Student: The target is a DUF479 domain-containing protein from Cytophagales: MNFLAHLYLSGSNPQVQLGNFIGDFVRGKDLADRYHPDIVKGIQLHRIIDEFTDSHAIVKQSKERLRPKYRHYAPVIMDIYYDHFLAINWHLYHPDLLPDYAEQCYAMVLSNEAILPEQVKWMMPHMVKGNWLVNYARIEGIEKVLGGMARRSKFDSKMNEAGAELVQYHNEFNREFQSFFPLLKAEADKFLANH

The starting nanobody is: EVQLQASGGGFVQPGGSLRLSCAASGYTGGILIMGWFRQAPGKEREFVSAITTRGSPDTYYADSVKGRFTISRDNSKNTVYLQMNSLRAEDTATYYCAPLLTPGGGDSGDDYDYWGQGTQVTVSS

Computed backbone of the complex, before any changes:
């Protein structure tokens, strides 16, 4: 899952949302020495979401469609695709409009600048200017994200071409997302209820 | 500076084995995909193998090493390994580990062009 899903699956606690949002940028085991307990919970939830997603049979089906061309980049591409489907189906999952939700999330992250990983500080101006969370709903927005990631990869990932497969298999990916995401939501809710 | 250190190289006869390690214990940045690369004298640096750093490991190999090399990770030690079996003379190179992809979206994030010090693997009779 990518940034939108991680924010959504964290519930309404901003500290949990922040931890989940920054989870890919944080390494090591001594998180309690660096972060508020609820931010640590969000980082832990991030790792649970990624593990559940990566091992799930429905997600494997989605990844195998991409694997012949995109190889080890297929999991990263799928994370971006699933945020696209969350964005276009947003009204099924949240009462707020996506633009209002995104604005609140940007404000929350920026208000915590002092504790952000350096990579997140560099990313946030680009995310806000490009309105990434809202533009995940657009094919052109997904193509921009994939293009930028392709430019940051060490070798030819071909991720800049992955908009084609999103369009070609849009129905297949959407059905897989709609079957998978409620299961992931239940797993995230179980974690939040027990911790 | 250099925060990822490859080690475990050496001199080995054809058909032999070596295991390389990539220690990331001093590396503070995020990583989505770790890669092994190699460069022989006078040649371009080439991809060897990759592994995802989250969830279930997802691995990839260059055709020239598939079936002979195995990439693995130990997240508790922040370490990635390359087990090299059935070594051949054409495997002689300096081997590097580096982040293949770091987290971030679009045009954001740091550019990690620094390759660091490699470890020499020499396969010769």
């Amino acid at each position: 899952m990518n940034f939108l899903a991680h924010l959504y699956l964290s519930g309404s606690n901003p500290q949990v949302q922040l931890g989940n949002f920054i989870g890919d940028f944080v390494r090591g085991k001594d998180l309690a020495d660096r972060y508020h307990p609820d931010i640590v919970k969000g980082i832990q939830l991030h790792r649970i979401i990624d593990e559940f997603t990566d091992s799930h049979a429905i997600v494997k089906q989605s990844k195998e469609r991409l694997r012949p061309k995109y190889r080890h980049y297929a999991p990263v591409i799928m994370d971006i695709y699933y945020d696209h489907f969350l964005a276009i189906n947003w009204h099924l999952y949240h009462p707020d409009l996506l633009p209002d939700y995104a604005e609140q999330c940007y404000a929350m992250v920026l208000s915590n600048e002092a504790i952000l990983p350096e990579q997140v500080k560099w990313m946030m101006p680009h995310m806000v200017k490009g309105n990434w969370l809202v533009n995940y709903a657009r094919i052109e927005g997904i193509e921009k994200v994939l293009g930028g990631m392709a430019r940051r990869s060490k070798f030819d990932s071909k991720m800049n071409e992955a908009g084609a497969e999103l369009v070609q298999y849009h129905n297949e990916f959407n059905r897989e997302f709609q079957s998978f995401f409620p299961l992931l939501k239940a797993e995230a809710d179980k974690f939040l209820a027990n911790h | 500076e250099v925060q990822l250190q490859a080690s475990g190289g050496g001199f080995v006869q054809p058909g032999g084995s070596l295991r390389l390690s990539c220690a990331a214990s001093g590396y503070t940045g995020g990583i989505l995909i770790m890669g092994w690369f190699r460069q022989a004298p006078g040649k371009e640096r080439e991809f060897v193998s990759a592994i995802t750093t989250r969830g279930s490991p997802d691995t990839y190999y260059a055709d020239s090493v598939k079936g002979r090399f195995t990439i693995s990770r130990d997240n508790s030690k922040n370490t990635v390994y390359l087990q090299m079996n059935s070594l051949r003379a054409e495997d002689t190179a300096t081997y590097y580990c580096a982040p293949l992809l770091t987290p971030g979206g679009g045009d954001s994030g740091d550019d990690y062009d620094y390759w660091g010090q490699g470890t020499q693997v020499t396969v010769s009779s």

How does it sit on the target?

Tutor: All structures and outcomes here are predictions, untested by experiment. Numbering runs sequentially along each chain, with no antibody scheme.

The binder's CDR3 lays L100 against target H72, Y73 and K154, L101 in a largely hydrophobic patch around V76, M149 and M159, and P103 against D24 and F25. In CDR2, binder R54 forms salt bridges with target D50 and D79, and binder D58 with target R67. CDR1's I33 and framework F47 and Y60 gather around target H72.

Student: What happens with L32Y/S56G/G104P?

Tutor: That mutant comes out far behind in the prediction. In the parent sequence, meaning the best design so far, CDR1's L32 rests on target D24, CDR2's S56 grazes D54 and S55, and the backbone of CDR3's G104 hydrogen-bonds to R152. The mutant has no reliable placement. Proline may restrict the loop, but any of the three mutations could be responsible.

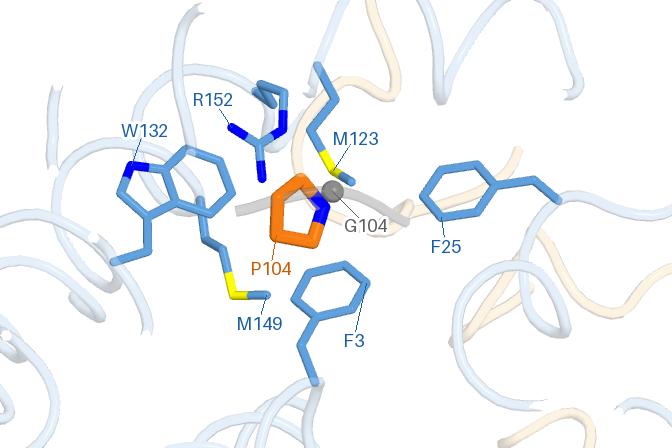
G104P near target F25, M123 and R152, with the old side chain gray, the new one orange and target residues blue. Each close-up shows one of several predicted models, with close polar atoms joined by dashes; the description keeps to bonds found in a majority of the models.

Student: And D113Q, in CDR3?

Tutor: It is inferior by the score. Binder D113 forms a salt bridge with target K154, whereas neutral glutamine finds no lasting partner. New hydrogen bonds from binder S56 to target E51 apparently do not make up for the charge pair and other lost contacts.

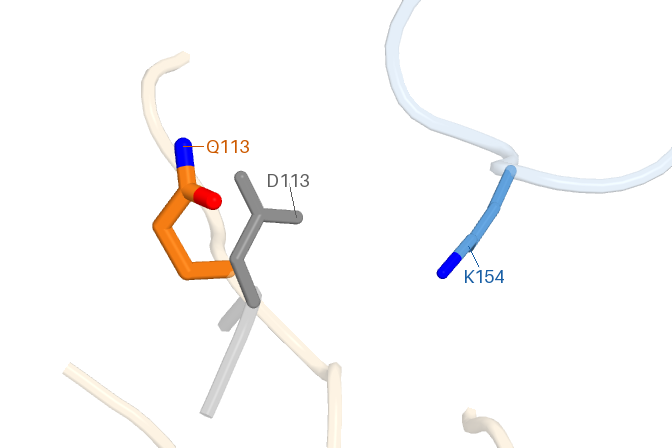
D113Q beside target K154.

Student: How does L100P fare?

Tutor: It comes out behind the parent sequence. Proline keeps leucine's contacts with target H72 and Y73 and the backbone hydrogen bond with K154, but no longer packs against that lysine. Binder I33 also loses target Y73, so the compact ring probably fills this spot less well.

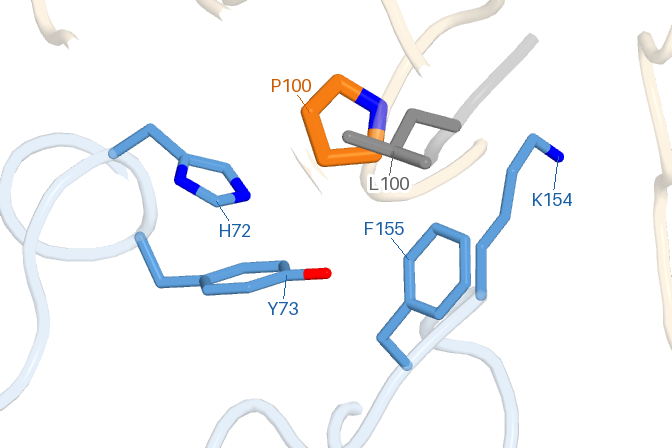
L100P among target H72, Y73, K154 and F155.

Student: What about G29S/D58N/T102V/G105F?

Tutor: By the score it is far inferior, and its position on the target is uncertain. Beforehand, binder D58 pairs with target R67 and T102 hydrogen-bonds to R152, while G29 in CDR1 and G105 in CDR3 only skim the surface. Removing D58's charge is a plausible cost, though nothing isolates it.

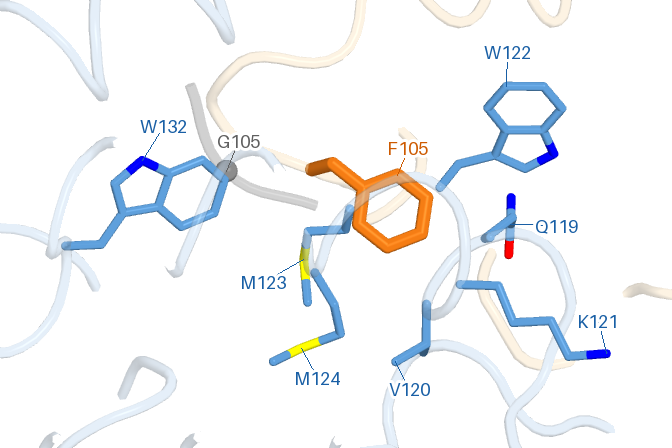
G105F, laid onto the parent's pose, near target Q119, W122, M123 and W132.

Student: And T102V alone?

Tutor: This one comes out ahead and becomes the parent sequence. Valine replaces threonine's hydroxyl with a methyl, and the residue gives up its hydrogen bonds to target R152, just brushing it and M149. Elsewhere, binder S56 meets target D54, S108 meets W122, and L100's backbone bond moves from K154 to S153. The benefit may lie in that resettling, since valine's own contacts do not explain it.

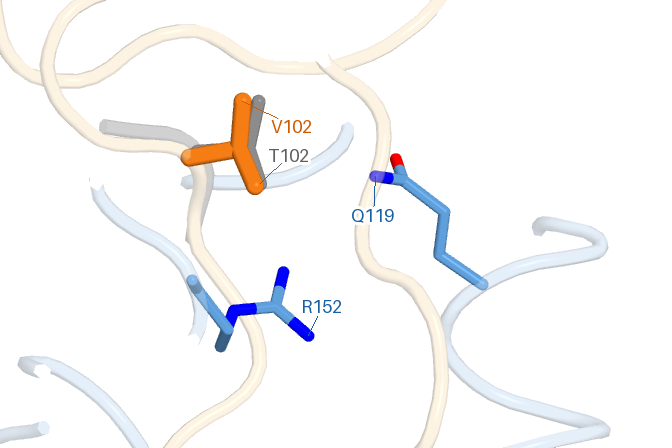
T102V with target Q119 and R152.

Student: What does G29S/G30S/P103Q do on that background?

Tutor: The prediction puts it far behind, without a dependable binding mode. In the parent sequence, G29 makes only light contact, G30's backbone bonds to target Q119, and P103 lies against D24 and F25 while its backbone bonds to R152. Stiffening CDR1 or loosening CDR3 could each disturb the fit.

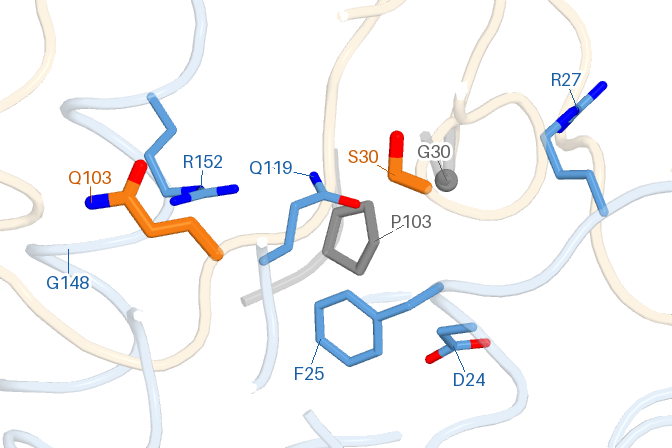
P103Q and G30S, laid onto the parent's pose, near target D24, F25, Q119 and R152.

Student: Suppose the mutation is P103W.

Tutor: That is far inferior by the score. Tryptophan leaves proline's site at target D24 and F25 for W122, M123, H126 and W132. The whole binder shifts, with L32 losing target D24 and S56 losing D54. An aromatic ring suits that patch chemically, but reaching it from here seems to cost the original fit.

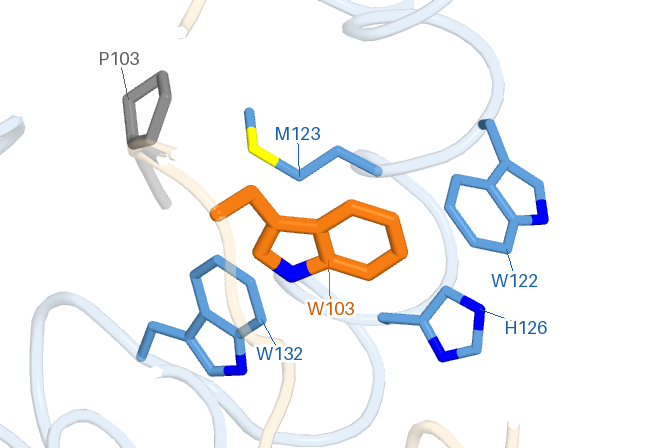
P103W against target W122, M123, H126 and W132, with the old binder laid onto the new pose.

Student: How about G29S/S56G/L100I/Y112L?

Tutor: It is superior by the score, and all four mutations carry forward. Binder L100 at this stage touches target F155 and bonds to S153 through its backbone. Isoleucine keeps both, adding the H72 and Y73 rings and a backbone bond with K154. In CDR3, L112 also bonds to target K154 through its backbone, where tyrosine had no stable contact. S29 stays peripheral, and G56 loosens the contact with target D54. A better seated CDR3 is the likely gain, but no single mutation can take the credit.

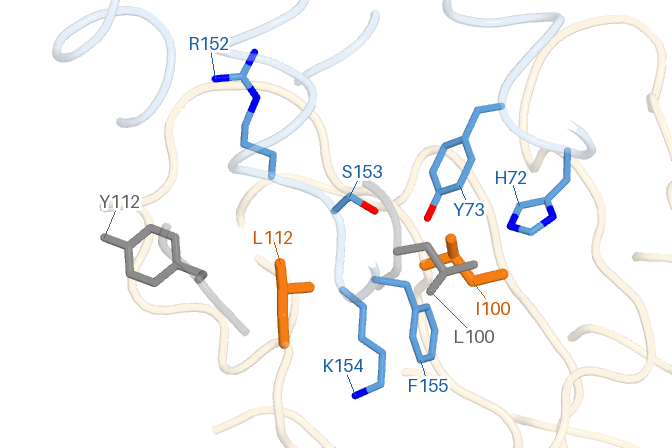
L100I and Y112L with target H72, Y73, S153, K154 and F155.

Student: What does G30S do by itself?

Tutor: It comes out far behind. Glycine only grazes target R27, while serine presses against D24 and hydrogen-bonds to its backbone. Meanwhile binder R54 loses its own bond to that backbone and engages target D50, and binder T52 and D58 leave P75. The new CDR1 contact may come at CDR2's expense.

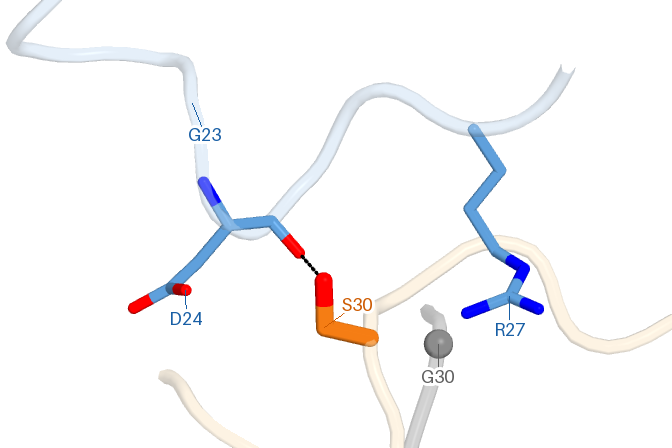
G30S beside target G23, D24 and R27.

Student: And G104N/D107T/L112R/Y114F, all in CDR3?

Tutor: The mutant is far inferior by the score and cannot be placed with confidence. In the parent sequence, G104 and D107 hardly reach the target, while L112 and Y114 bond through their backbones to target K154. Arginine might be repelled by that lysine, or the loop might need glycine at 104; the causes cannot be separated.

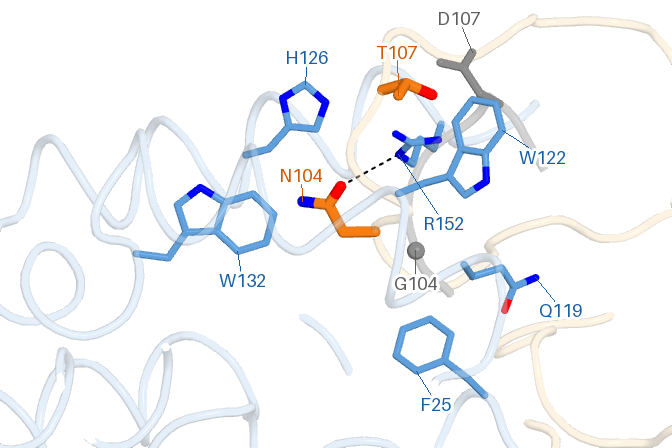
G104N and D107T near target F25, Q119, W122 and R152.

Student: What about I100T?

Tutor: It falls far behind in the prediction. Threonine keeps the backbone bond with target K154 but loses the one to S153, along with all the packing against H72, Y73 and F155. It branches like isoleucine but is smaller and polar, which suggests these rings want hydrophobic bulk.

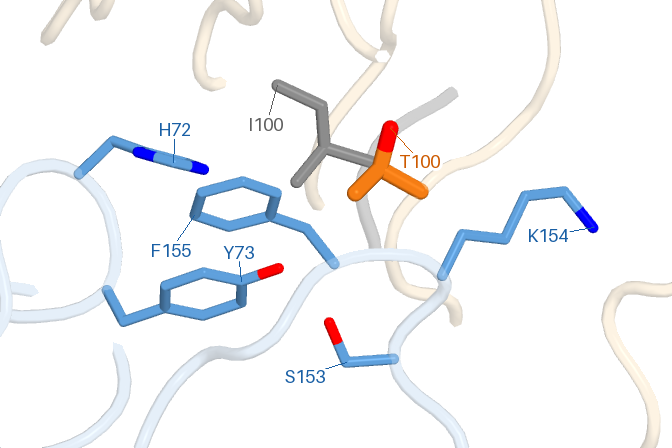
I100T among target H72, Y73, S153, K154 and F155.

Student: And G56D, in CDR2?

Tutor: By the score this is far inferior, and no trustworthy pose emerges. Binder G56 sits at the edge of target D50, E51 and D54. Adding a carboxylate beside that acidic cluster probably causes repulsion, which neutral serine and glycine both avoid.

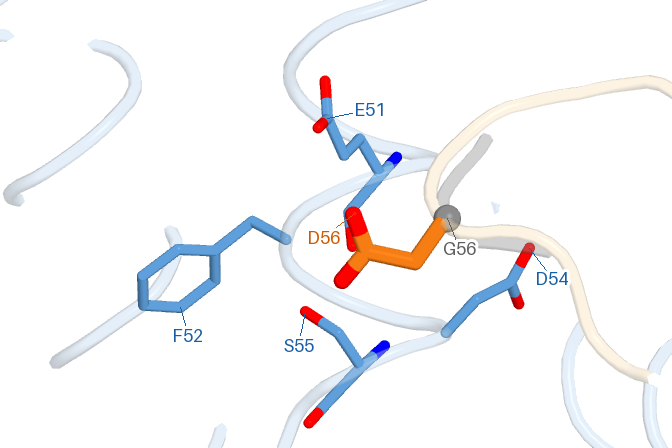
G56D, laid onto the parent's pose, near target E51, D54 and S55.

Student: How does Y27T in CDR1 do?

Tutor: It comes out behind. The backbone of binder Y27 hydrogen-bonds to target R27, whereas threonine holds no persistent contact. Since the lost bond comes from the main chain, the tyrosine ring may help indirectly by shaping the loop.

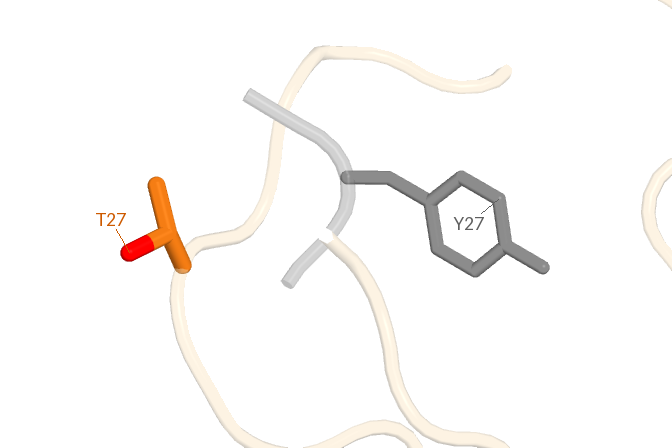
Y27T, with the old binder laid onto the new pose and no target residue close enough to draw.

Student: What happens with I33F/L101I/G104L/G106A?

Tutor: That combination lands far behind, with its docking unresolved. In the parent sequence, I33 leans on target H72 and Y73, L101 fills the patch around V76, M149 and M159, and both glycines merely brush R152. Reshaping two fitted hydrophobic residues could spoil the packing, though losing the flexible glycines may matter too.

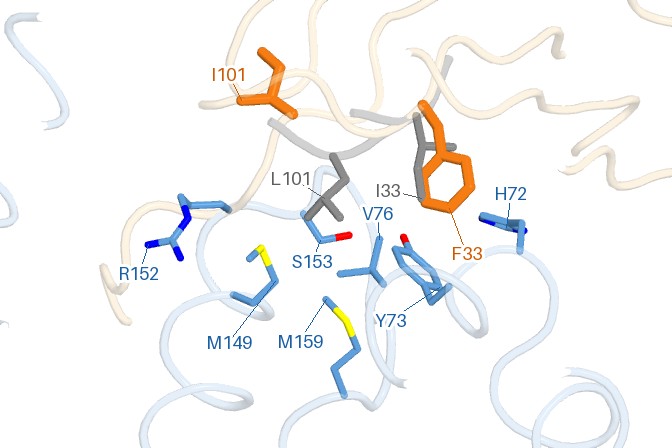
L101I and I33F, laid onto the parent's pose, with target H72, Y73, V76, M149 and M159.

Student: And L32I/R54E/S108T/L112F?

Tutor: It is far inferior by the score and lacks a credible pose. Before the mutations, binder R54 makes a salt bridge and a hydrogen bond with target D24, and L112's backbone bonds to K154, while L32 and S108 contribute little contact. Reversing the charge beside an acidic surface is the natural suspect, but it is not tested alone.

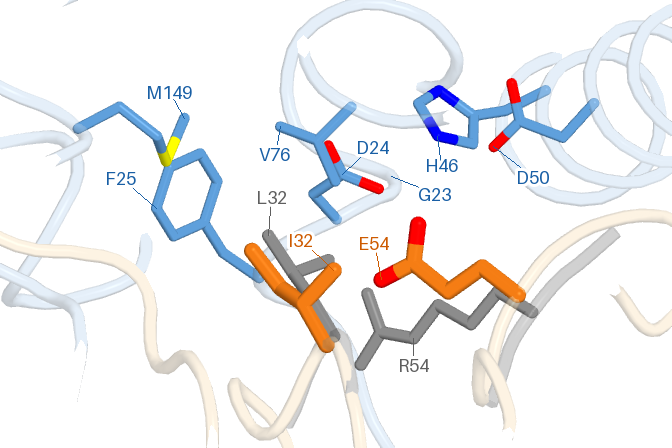
R54E and L32I, laid onto the parent's pose, near target D24, D50, V76 and M149.

Student: What about S108N, in CDR3?

Tutor: The prediction places it far behind. Serine has no regular partner here, and asparagine reaches target W122. Binder R54 also trades its bond to the backbone of target D24 for a salt bridge with D79. These modest changes do not explain so large a drop.

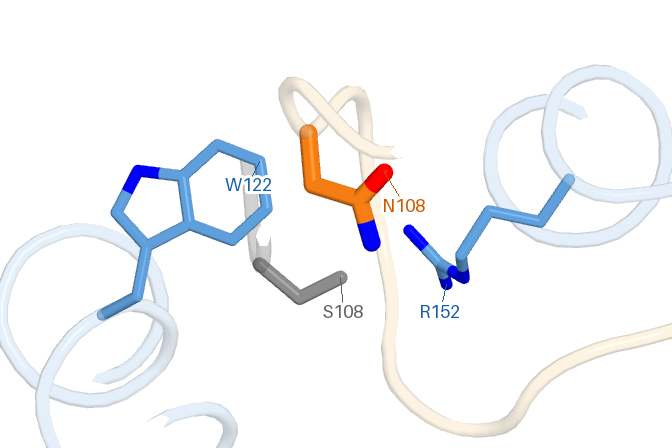
S108N near target W122 and R152, with the old binder laid onto the new pose.

Student: How does L32I/G105Y/S108R fare?

Tutor: It comes out far ahead, and all three mutations are kept. Where binder G105 only skims the target, tyrosine nestles against W122, M123, H126 and W132, whose rings and methionine suit an aromatic partner. I32, like leucine, makes only faint contact, and R108 just reaches target R151 and R152. Y105 is therefore the likeliest contributor, though it is not isolated. The earlier mutant containing G105F came out far behind, perhaps because of its accompanying D58N, so a ring here is no guarantee.

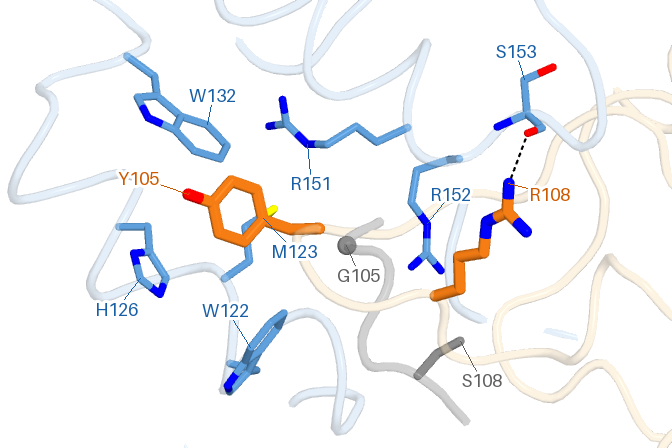
G105Y and S108R with target W122, M123, H126, W132, R151 and R152.

Student: Which design is best overall?

Tutor: That mutant, which is far superior to the start by the score and has a confidently predicted interface. It carries G29S/L32I/S56G/L100I/T102V/G105Y/S108R/Y112L, giving: EVQLQASGGGFVQPGGSLRLSCAASGYTSGIIIMGWFRQAPGKEREFVSAITTRGGPDTYYADSVKGRFTISRDNSKNTVYLQMNSLRAEDTATYYCAPILVPGYGDRGDDLDYWGQGTQVTVSS

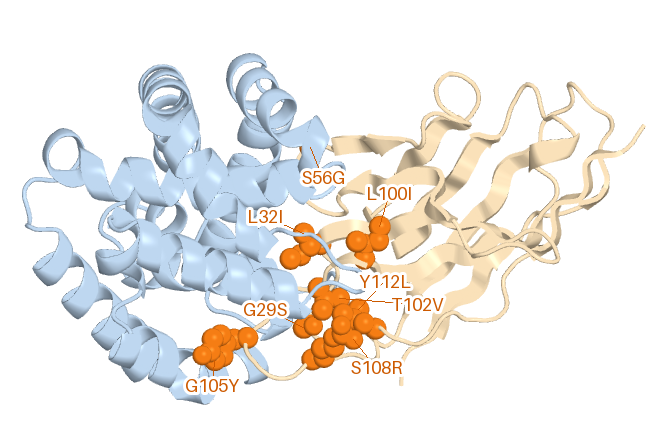
The final complex, with the target pale blue, the binder pale orange and side chains that differ from the start as orange spheres.

Student: So what does this target want from a binder?

Tutor: The predictions favor a hydrophobic center in CDR3: isoleucine at 100 against target H72, Y73 and F155, leucine at 101 against V76, M149 and M159, and proline at 103 on F25. Tyrosine at 105 appears to extend it to the target's W122 and W132 patch. The loop's backbone hydrogen-bonds along target R152 to K154, while binder I33, F47 and Y60 enclose H72, and F37 and W115 cover F155.

Around that center they favor complementary charges, with binder R54 facing target D24 and binder D58 facing K63 and R67. Aspartate also does better than glutamine at 113, and position 56 is best left small and neutral.

They disfavor acids facing the target's acidic cluster, threonine or proline at 100, tryptophan at 103, asparagine at 108, serine at 30 and threonine at 27. Every mutant replacing G104 also falls far behind, though always alongside other mutations. A new contact seems worthwhile only when the rest of the interface stays seated.